# Designing a minibinder for a Bacteroides DUF4919 protein

The target is a DUF4919 domain-containing protein from Bacteroides.

Target sequence: MIYYKYSFTPNYQGSMYDMSQEYQNFMKLINEKKYEETNNAGTELLKKNPVFLQTLYEMGALVYMQSKDQEKMRSYTKRYAALITTITASGDGKTEDTAFKVIYFNDEYQVLNKLFLMENMKQQSLTDNKCDLIEFDKCKYYEGTQMYFDISRSLDFMHELLK

Starting binder, the first template: MKKKLSKEAKELLEIIKEIYDSGLYTDEEYVELIQLEALLIKVDEKGNEEMRKIVIERAKDLIKEIEEKSK

Co-folded model of the target and the binder:
């Protein structure tokens, strides 16, 4: 998996991607349970951003709800698991030097919410060392109440965009 | 060639297969089981010990919840 390297490709849109009209429409269609339209929208999103975690998660769930196609569902799920494993292998989240490396802000919440089952975020702040520090109520699966994410690629992309 | 899955991962994957065969789960539980199955396999291959422990605990907890509901 080449998650981090994707952030250096021409198609990388930085962490503002989840504010895009296309992504917001995808999430709206999910909430309205418009499965065929959602499948079409998600397929187009993955052509542009094939490593965006939440789209992969939702597409796996959608395939199950719509068709019970286990092979297709498992294809999305394998990609998701590989990306989560890549992020969590990049650090331990305990310090800025060992922060989990992400290329999208939204992927921070995939790690926190879907892997560690964090329920109550208290605060999110940007450190001087290009990390998000996220503080939360103690949860069962993570030792600690805070986690560091290295967001350097998102910040560097934004700086290049504003030149 | 045989898979190089750990004994713990193999045991959990067999239990998950039994749950699939039973049909006794909600759609939400099935989605979560499939995700945890893929994570069990991937983290066992990659050798991140802390992550492996977390995924194993997650899988055990979900299995327990499903089995308790099917009483």
């Amino acid at each position: 998996m080449i998650y981090y390297k994707y952030s250096f490709t021409p198609n990388y849109q930085g962490s503002m991607y989840d504010m895009s009209q296309e992504y917001q429409n995808f999430m709206k269609l999910i909430n309205e349970k418009k499965y065929e339209e959602t499948n079409n929208a998600g397929t187009e999103l993955l052509k542009k951003n094939p490593v965006f975690l939440q789209t992969l998660y939702e597409m796996g769930a959608l395939v199950y709800m719509q068709s019970k196609d286990q092979e297709k569902m498992r294809s999305y799920t394998k990609r998701y698991a590989a990306l989560i494993t890549t992020i969590t292998a990049s650090g331990d989240g305990k310090t800025e030097d060992t922060a989990f490396k992400v290329i999208y802000f939204n992927d921070e919440y995939q790690v926190l919410n879907k892997l560690f089952l964090m329920e109550n975020m208290k605060q999110q702040s940007l450190t001087d060392n290009k990390c998000d520090l996220i503080e939360f109520d103690k949860c069962k699966y993570y030792e600690g109440t805070q986690m560091y994410f290295d967001i350097s690629r998102s910040l560097d992309f934004m700086h290049e965009l504003l030149k | 060639m045989k898979k190089k899955l750990s004994k713990e991962a193999k045991e959990l994957l067999e239990i998950i297969k039994e749950i699939y065969d039973s049909g006794l789960y909600t759609d939400e539980e099935y989605v979560e089981l499939i995700q945890l199955e893929a994570l069990l396999i991937k983290v066992d291959e990659k050798g991140n010990e802390e992550m492996r422990k977390i995924v194993i605990e997650r899988a055990k907890d979900l299995i327990k919840e499903i089995e308790e509901k099917s009483k």

Nothing here comes from a measurement: every structure and every effect on binding is a computed prediction.

## Toward both ends of the interface

Would K46V in the binder's second helix and D61Y in its third be expected to raise or lower binding? Lower it, and by a lot. Lys46 rests on the target's Thr85, which valine only grazes. Asp61 forms a salt bridge with target Lys140 and a hydrogen bond with Tyr141; tyrosine makes neither. Its ring may be too bulky here, though either change could be responsible. The template stays.

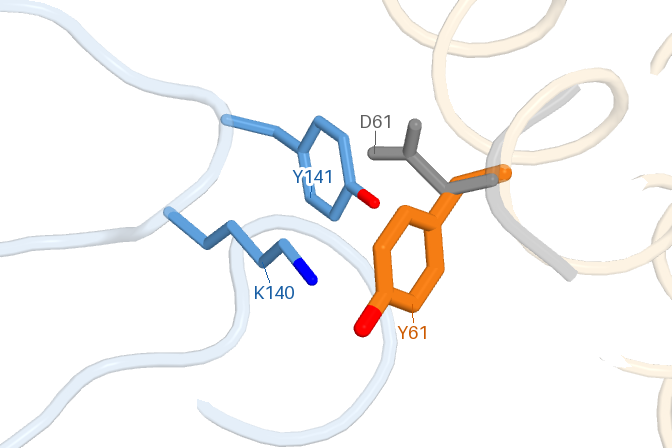
D61Y beside target Lys140 and Tyr141, with the old side chain gray, the new one orange and target residues blue. Here and below, any dashes link polar atoms that lie close in one sampled model; a bond that most other predictions lack is treated as absent in the text.

Are Y30K in helix 2 and I54V in helix 3 predicted to strengthen or weaken binding? To strengthen it. Lysine keeps the tyrosine's contact with target Tyr64 and its hydrogen bond to Gln70, but leaves Met73. Valine, like isoleucine, lies against target Phe116. Neither gains a partner, so the contacts do not explain the improvement. Both changes enter the template.

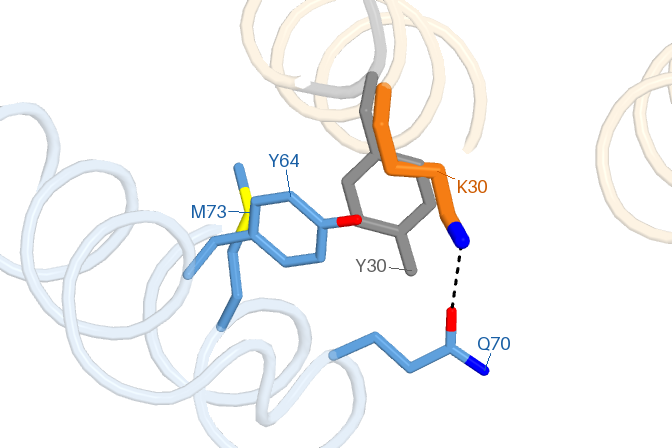
Y30K with target Tyr64, Gln70 and Met73.

How do K30E and, in helix 3, E57L look for binding? Poor; predicted binding deteriorates. Glu30 still hydrogen-bonds to target Gln70 but loses Tyr64, where lysine's longer carbon chain lies. Leu57 keeps the glutamate's contact with target Tyr141 and adds Lys140. The lost aromatic contact is a plausible cause, and the template is unchanged.

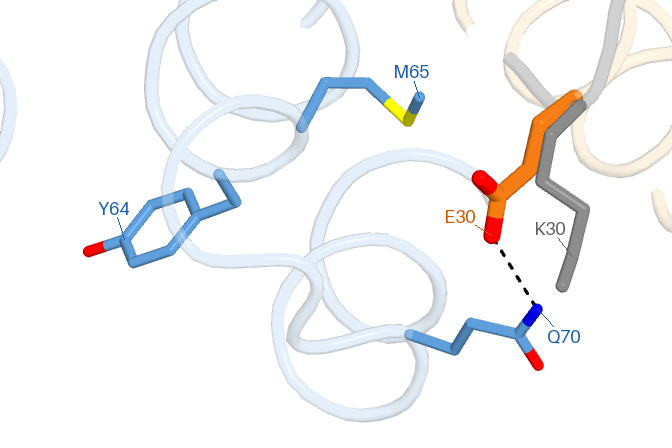
K30E with target Tyr64, Met65 and Gln70.

Hypothetically, would E28A in helix 2 and E50N in helix 3 make the binder worse or better? Neither, in the model. Glu28 only brushes target Met65, and Glu50 sits near the like-charged target Asp92. Neither replacement holds a lasting contact, and removing that possible repulsion brings no evident reward. Neither is kept.

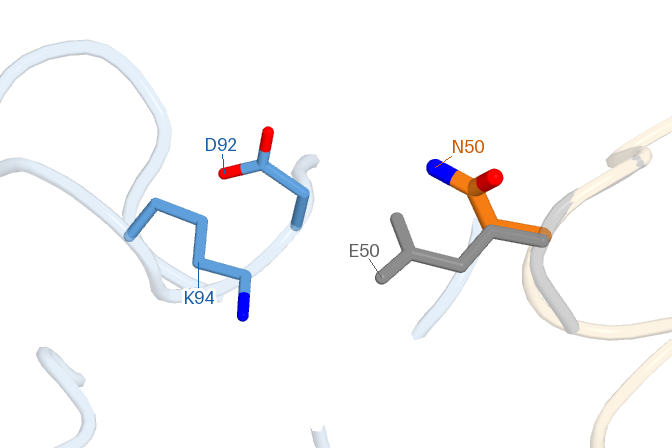
E50N near target Asp92 and Lys94.

## Helix 2 and the start of helix 3

Would D27I and Q35W, both in helix 2, be expected to raise or lower binding? Lower it sharply. Isoleucine stays against target Tyr64 and Met65 but forfeits the aspartate's salt bridge to Lys68. Tryptophan adds target Tyr80 and Lys114 to the glutamine's Tyr57 and Thr77. The missing charge pair, crowding by the large ring, or both may outweigh the added contact. The template stays.

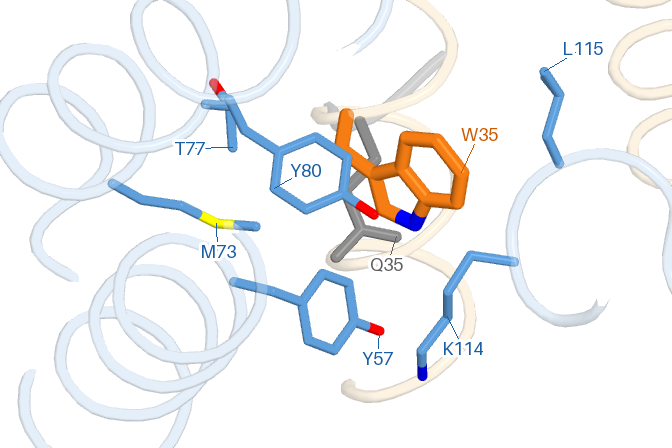
Q35W among target Tyr57, Thr77, Tyr80 and Lys114.

Is the variant with D27N and E50P predicted to bind more strongly or more weakly? More weakly, so it is set aside. Asn27 has nearly the shape of aspartate and keeps target Tyr64 and Met65, yet loses Lys68, which suggests the charge matters. Pro50 has no regular target partner and could also disturb the start of helix 3.

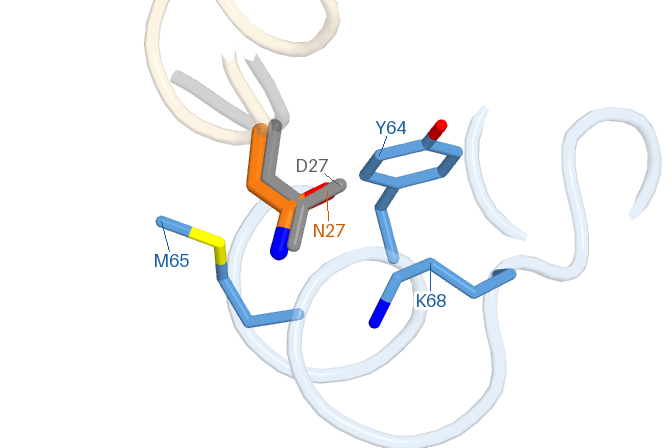
D27N with target Tyr64, Met65 and Lys68.

How do K42S in helix 2 and M51I in helix 3 look? Promising: predicted binding improves. Lys42 leans on target Ala81 and Ala82, whereas the short serine hydrogen-bonds to Thr85 and the backbone of Ala81. Ile51 retains the methionine's contacts with target Thr88 and Phe116 and also meets Leu115. New polar bonds and a snugger nonpolar fit could each contribute, and both changes join the template.

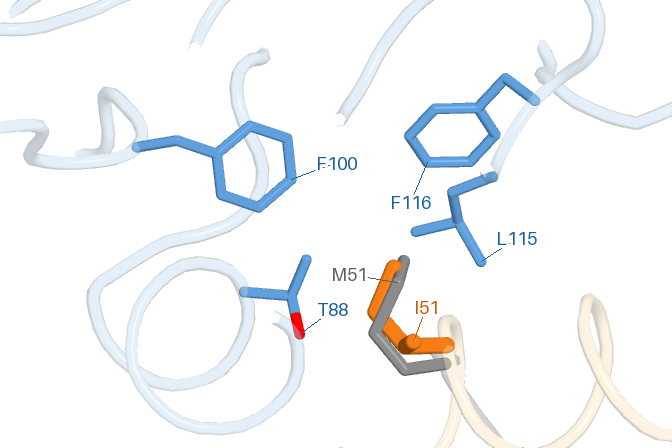
M51I among target Thr88, Leu115 and Phe116.

## Around the target's Met73 and Tyr141

Would V31I in helix 2, together with E57K, hypothetically make the binder better or worse? Neither. Isoleucine occupies the same largely nonpolar patch as valine: target Ala61, Tyr64, Met65 and Met73. Lys57 still touches target Tyr141, although it brings a positive charge near Lys140. The template stands.

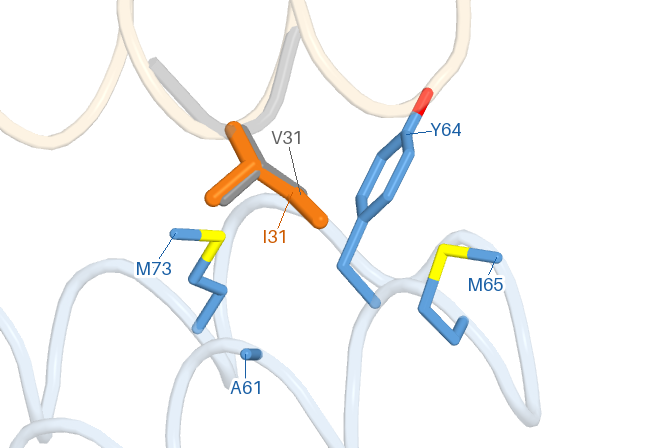
V31I with target Ala61, Tyr64, Met65 and Met73.

What if E57K comes with E50A instead: should binding rise or fall? It would likely stay level, so the template does too. In this template Glu50 forms a salt bridge with target Lys94, which alanine gives up. Lys57 lies against target Lys140 and Tyr141 despite the like charge. Neither glutamate appears essential.

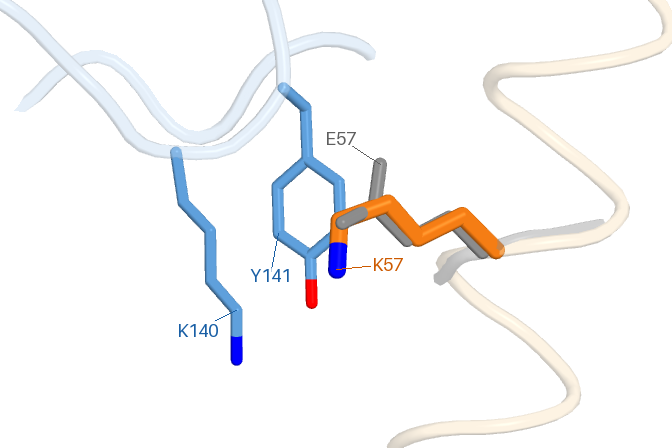
E57K beside target Lys140 and Tyr141.

Are I34V and A38D, a turn apart on helix 2, predicted to strengthen or weaken binding? Neither; it stays about the same. Val34 preserves the contacts with target Gln70, Met73 and Arg74. Ala38 simply touches target Thr77, while aspartate hydrogen-bonds to it, reaches Lys78 and pairs with Arg74. The cost of shedding water from a charged group may offset these gains. The pair is not adopted.

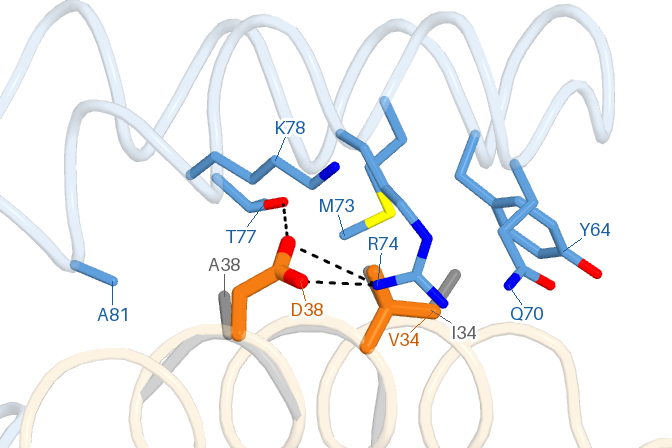
I34V and A38D with target Gln70, Met73, Arg74, Thr77 and Lys78.

How does the helix 2 pair Q35F and E37K look? Unfavorable; modelled binding falls, and the template stays. Phenylalanine keeps target Tyr57 and trades Met73 for Thr77 and Tyr80. Reversing the charge at 37 removes the salt bridge to target Arg74, and binder Lys30 loses its hydrogen bond to Gln70. Lost polar bonds may explain the drop, though this is also another large ring at 35.

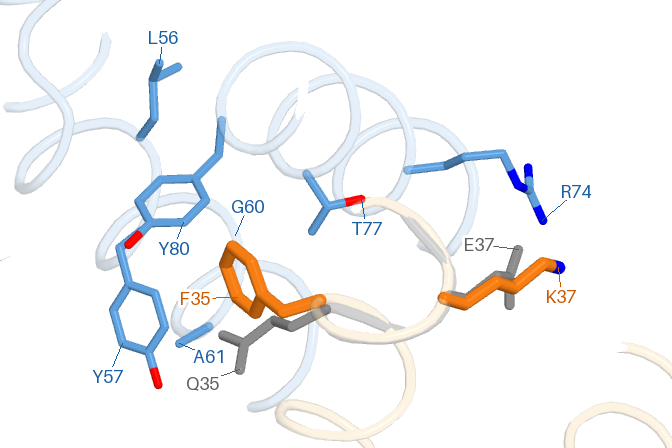
Q35F and E37K with target Tyr57, Arg74, Thr77 and Tyr80.

## The loop and the two helices it joins

Hypothetically, would G47A in the loop and V54D in helix 3 make binding worse or better? Far worse. Gly47 skims target Thr85, and alanine loses even that. Val54 nestles against target Phe116 and Tyr141, which aspartate hardly reaches, and binder Ile51 slips off Leu115. A charge probably suits this aromatic patch poorly, although the loop may also need glycine's flexibility. Both are discarded.

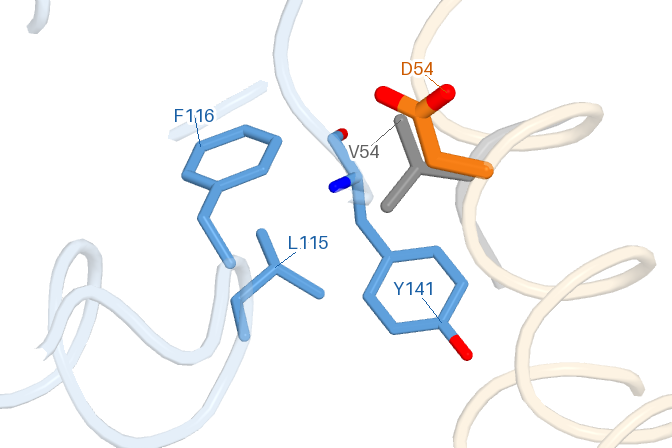
V54D with target Leu115, Phe116 and Tyr141.

Would V31L and A38V be expected to raise or lower binding? Neither, most likely. Leu31 lets go of target Met65 but holds Ala61, Tyr64 and Met73, while Val38 adds target Lys78 to Thr77. Binder Asp27 loses Tyr64, and Lys30 its bond to Gln70. Gains and losses may balance, and the template remains.

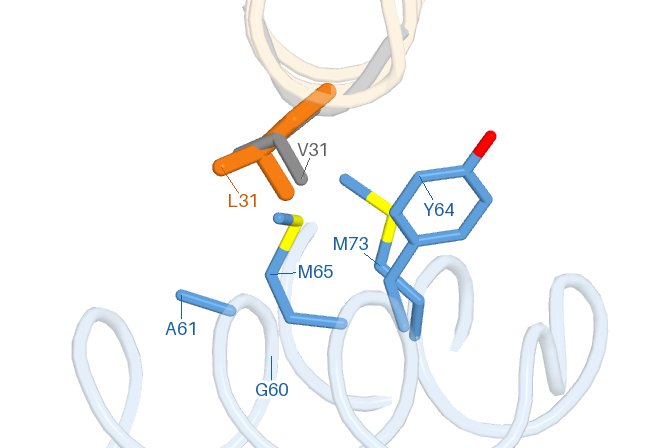
V31L with target Ala61, Tyr64, Met65 and Met73.

Are E28L and V31T predicted to strengthen or weaken binding? It holds about steady, and neither is carried forward. Leu28 loses the glutamate's contact with target Met65. Threonine, valine's polar look-alike, keeps target Tyr64 and Met73 but not Ala61 or Met65. Close contact with Met65 from these positions seems dispensable.

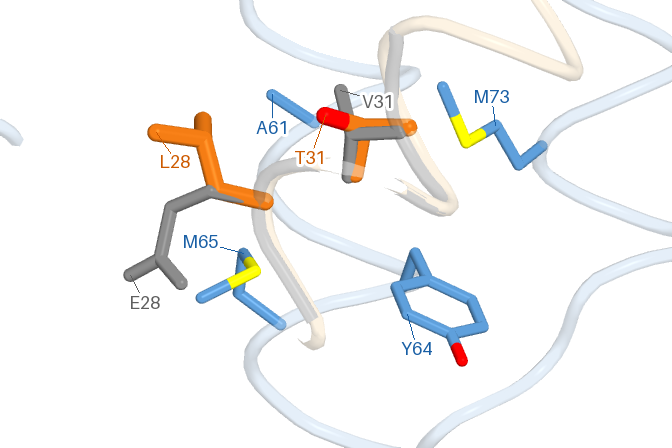
V31T and E28L with target Ala61, Tyr64, Met65 and Met73.

How do E28N and E50K look? Unremarkable, with predicted binding unchanged. Asn28 only grazes target Met65, Lys50 abandons the salt bridge to target Lys94, and binder Ile51 loses Leu115. Even a reversed charge at 50 is tolerated, suggesting that the bridge contributes little. The template stays.

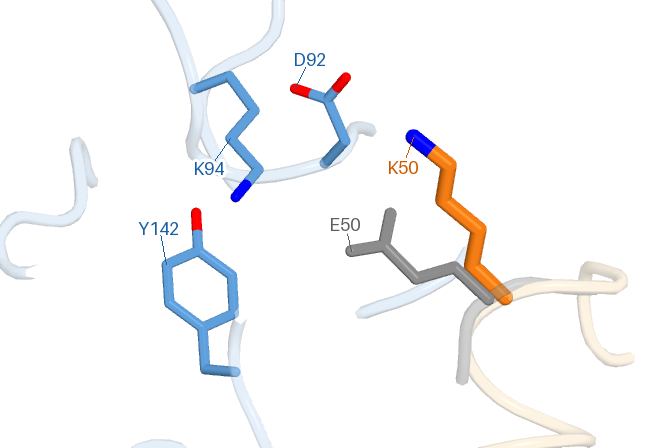
E50K near target Asp92, Lys94 and Tyr142.

## Across the binder's three helices

Would Q35N and, at the far end of helix 3, S70A hypothetically make the binder worse or better? Neither, so the template holds. The shorter asparagine loosens the glutamine's contacts with target Tyr57 and Met73, and binder Ile51 again loses Leu115. Binder position 70 has no lasting target contact either way. Position 35 apparently need not be tightly filled.

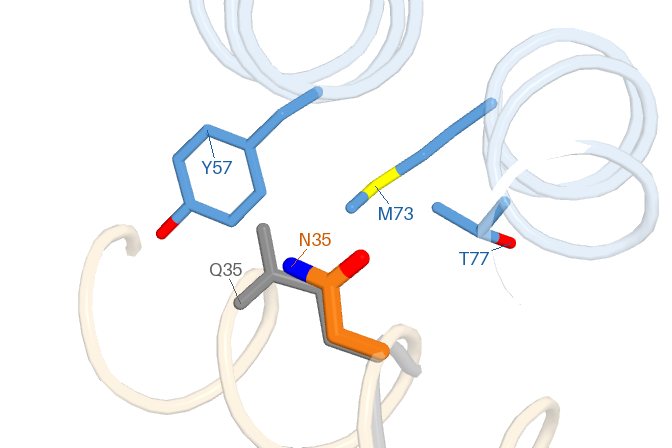
Q35N with target Tyr57, Met73 and Thr77.

Would A38V with D61N be expected to raise or lower binding? It would likely leave binding, and so the template, unchanged. Val38 again reaches target Lys78. Asn61 loses the salt bridge to target Lys140 but keeps the hydrogen bond to Tyr141. Set beside D61Y, this hints that compact size and hydrogen bonding matter more here than charge.

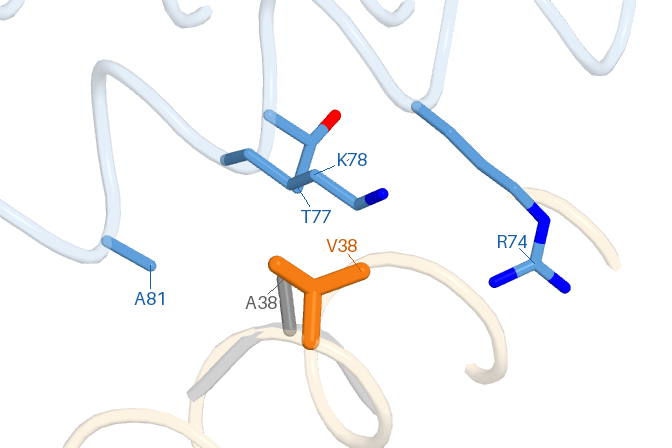
A38V with target Arg74, Thr77, Lys78 and Ala81.

Is the variant with V31F and I34V predicted to bind more strongly or more weakly? About the same, and it is not kept. Phe31 gains target Tyr57 and Gly60 but leaves Tyr64, while Val34 trades target Gln70 for Thr77. Binder Ala38 loses Thr77, Ser42 loses its bond to the Ala81 backbone, and Lys30 nears the like-charged Arg74. The ring seems to be accommodated by small rearrangements.

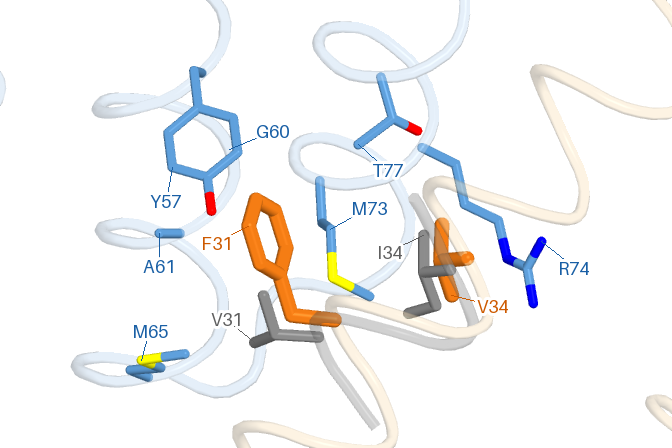
V31F and I34V with target Tyr57, Gly60, Ala61, Met73, Arg74 and Thr77.

How do Y20V in helix 1 and K46R look? Unremarkable; modelled binding holds level. Position 20 goes from brushing target Arg74 to touching Gln70. Lys46 only skims target Thr85 and Ala89, whereas arginine rests on Thr85 and hydrogen-bonds to the Ala82 backbone. Binder Asp21 replaces Lys30 as the hydrogen-bond partner of Gln70. The new contacts bring no net gain, so the template stays.

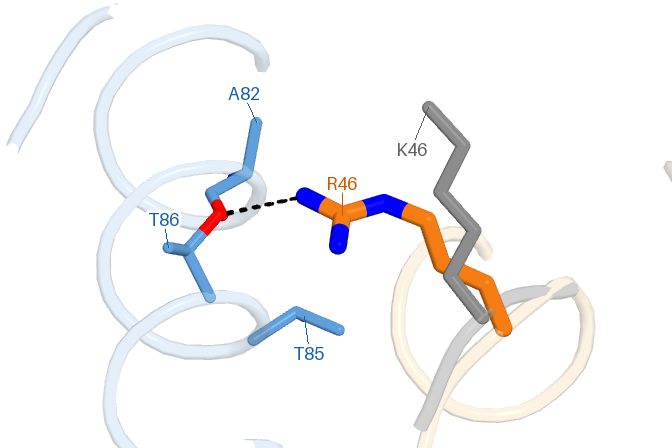
K46R with target Ala82, Thr85 and Thr86.

## What this target wants from a binder

The best design carries Y30K, I54V, K42S and M51I. It is predicted to bind far better than the starting binder, with a confidently modelled interface.

Final sequence: MKKKLSKEAKELLEIIKEIYDSGLYTDEEKVELIQLEALLISVDEKGNEEIRKVVIERAKDLIKEIEEKSK

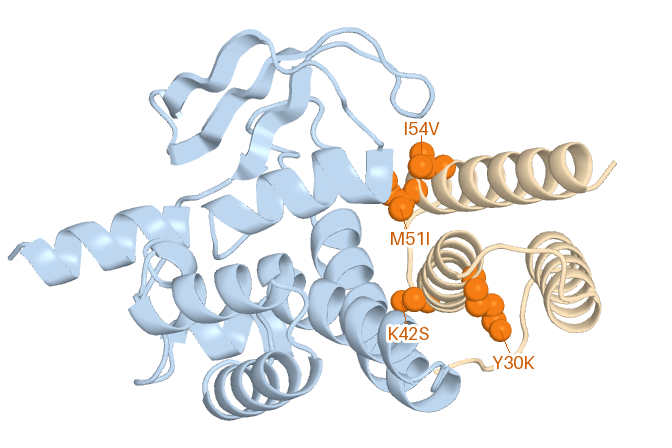
The final complex, with the target pale blue, the binder pale orange and the side chains that differ from the start as orange spheres.

Every step pairs two changes, so preferences at single positions are inferences. On the binder's helix 2, the predictions favor acidic side chains at 27 and 37, facing target Lys68 and Arg74. They also favor lysine at 30, against target Tyr64 and Gln70, and a small hydrogen-bonding residue at 42, by target Ala81 and Thr85.

On helix 3, they favor branched nonpolar residues at 51 and 54, around target Phe116, and a compact hydrogen-bond partner for target Tyr141 at 61. Binder Asn48 and Arg58 hydrogen-bond to the target's backbone, but no step tests them.

Binder positions 28, 31, 38 and 50 accept varied side chains, though proline at 50 is suspect. The predictions argue against large rings at 35 or 61, a charge at 54, and giving up the acids at 27 or 37. Extra contacts alone do not reliably improve predicted binding.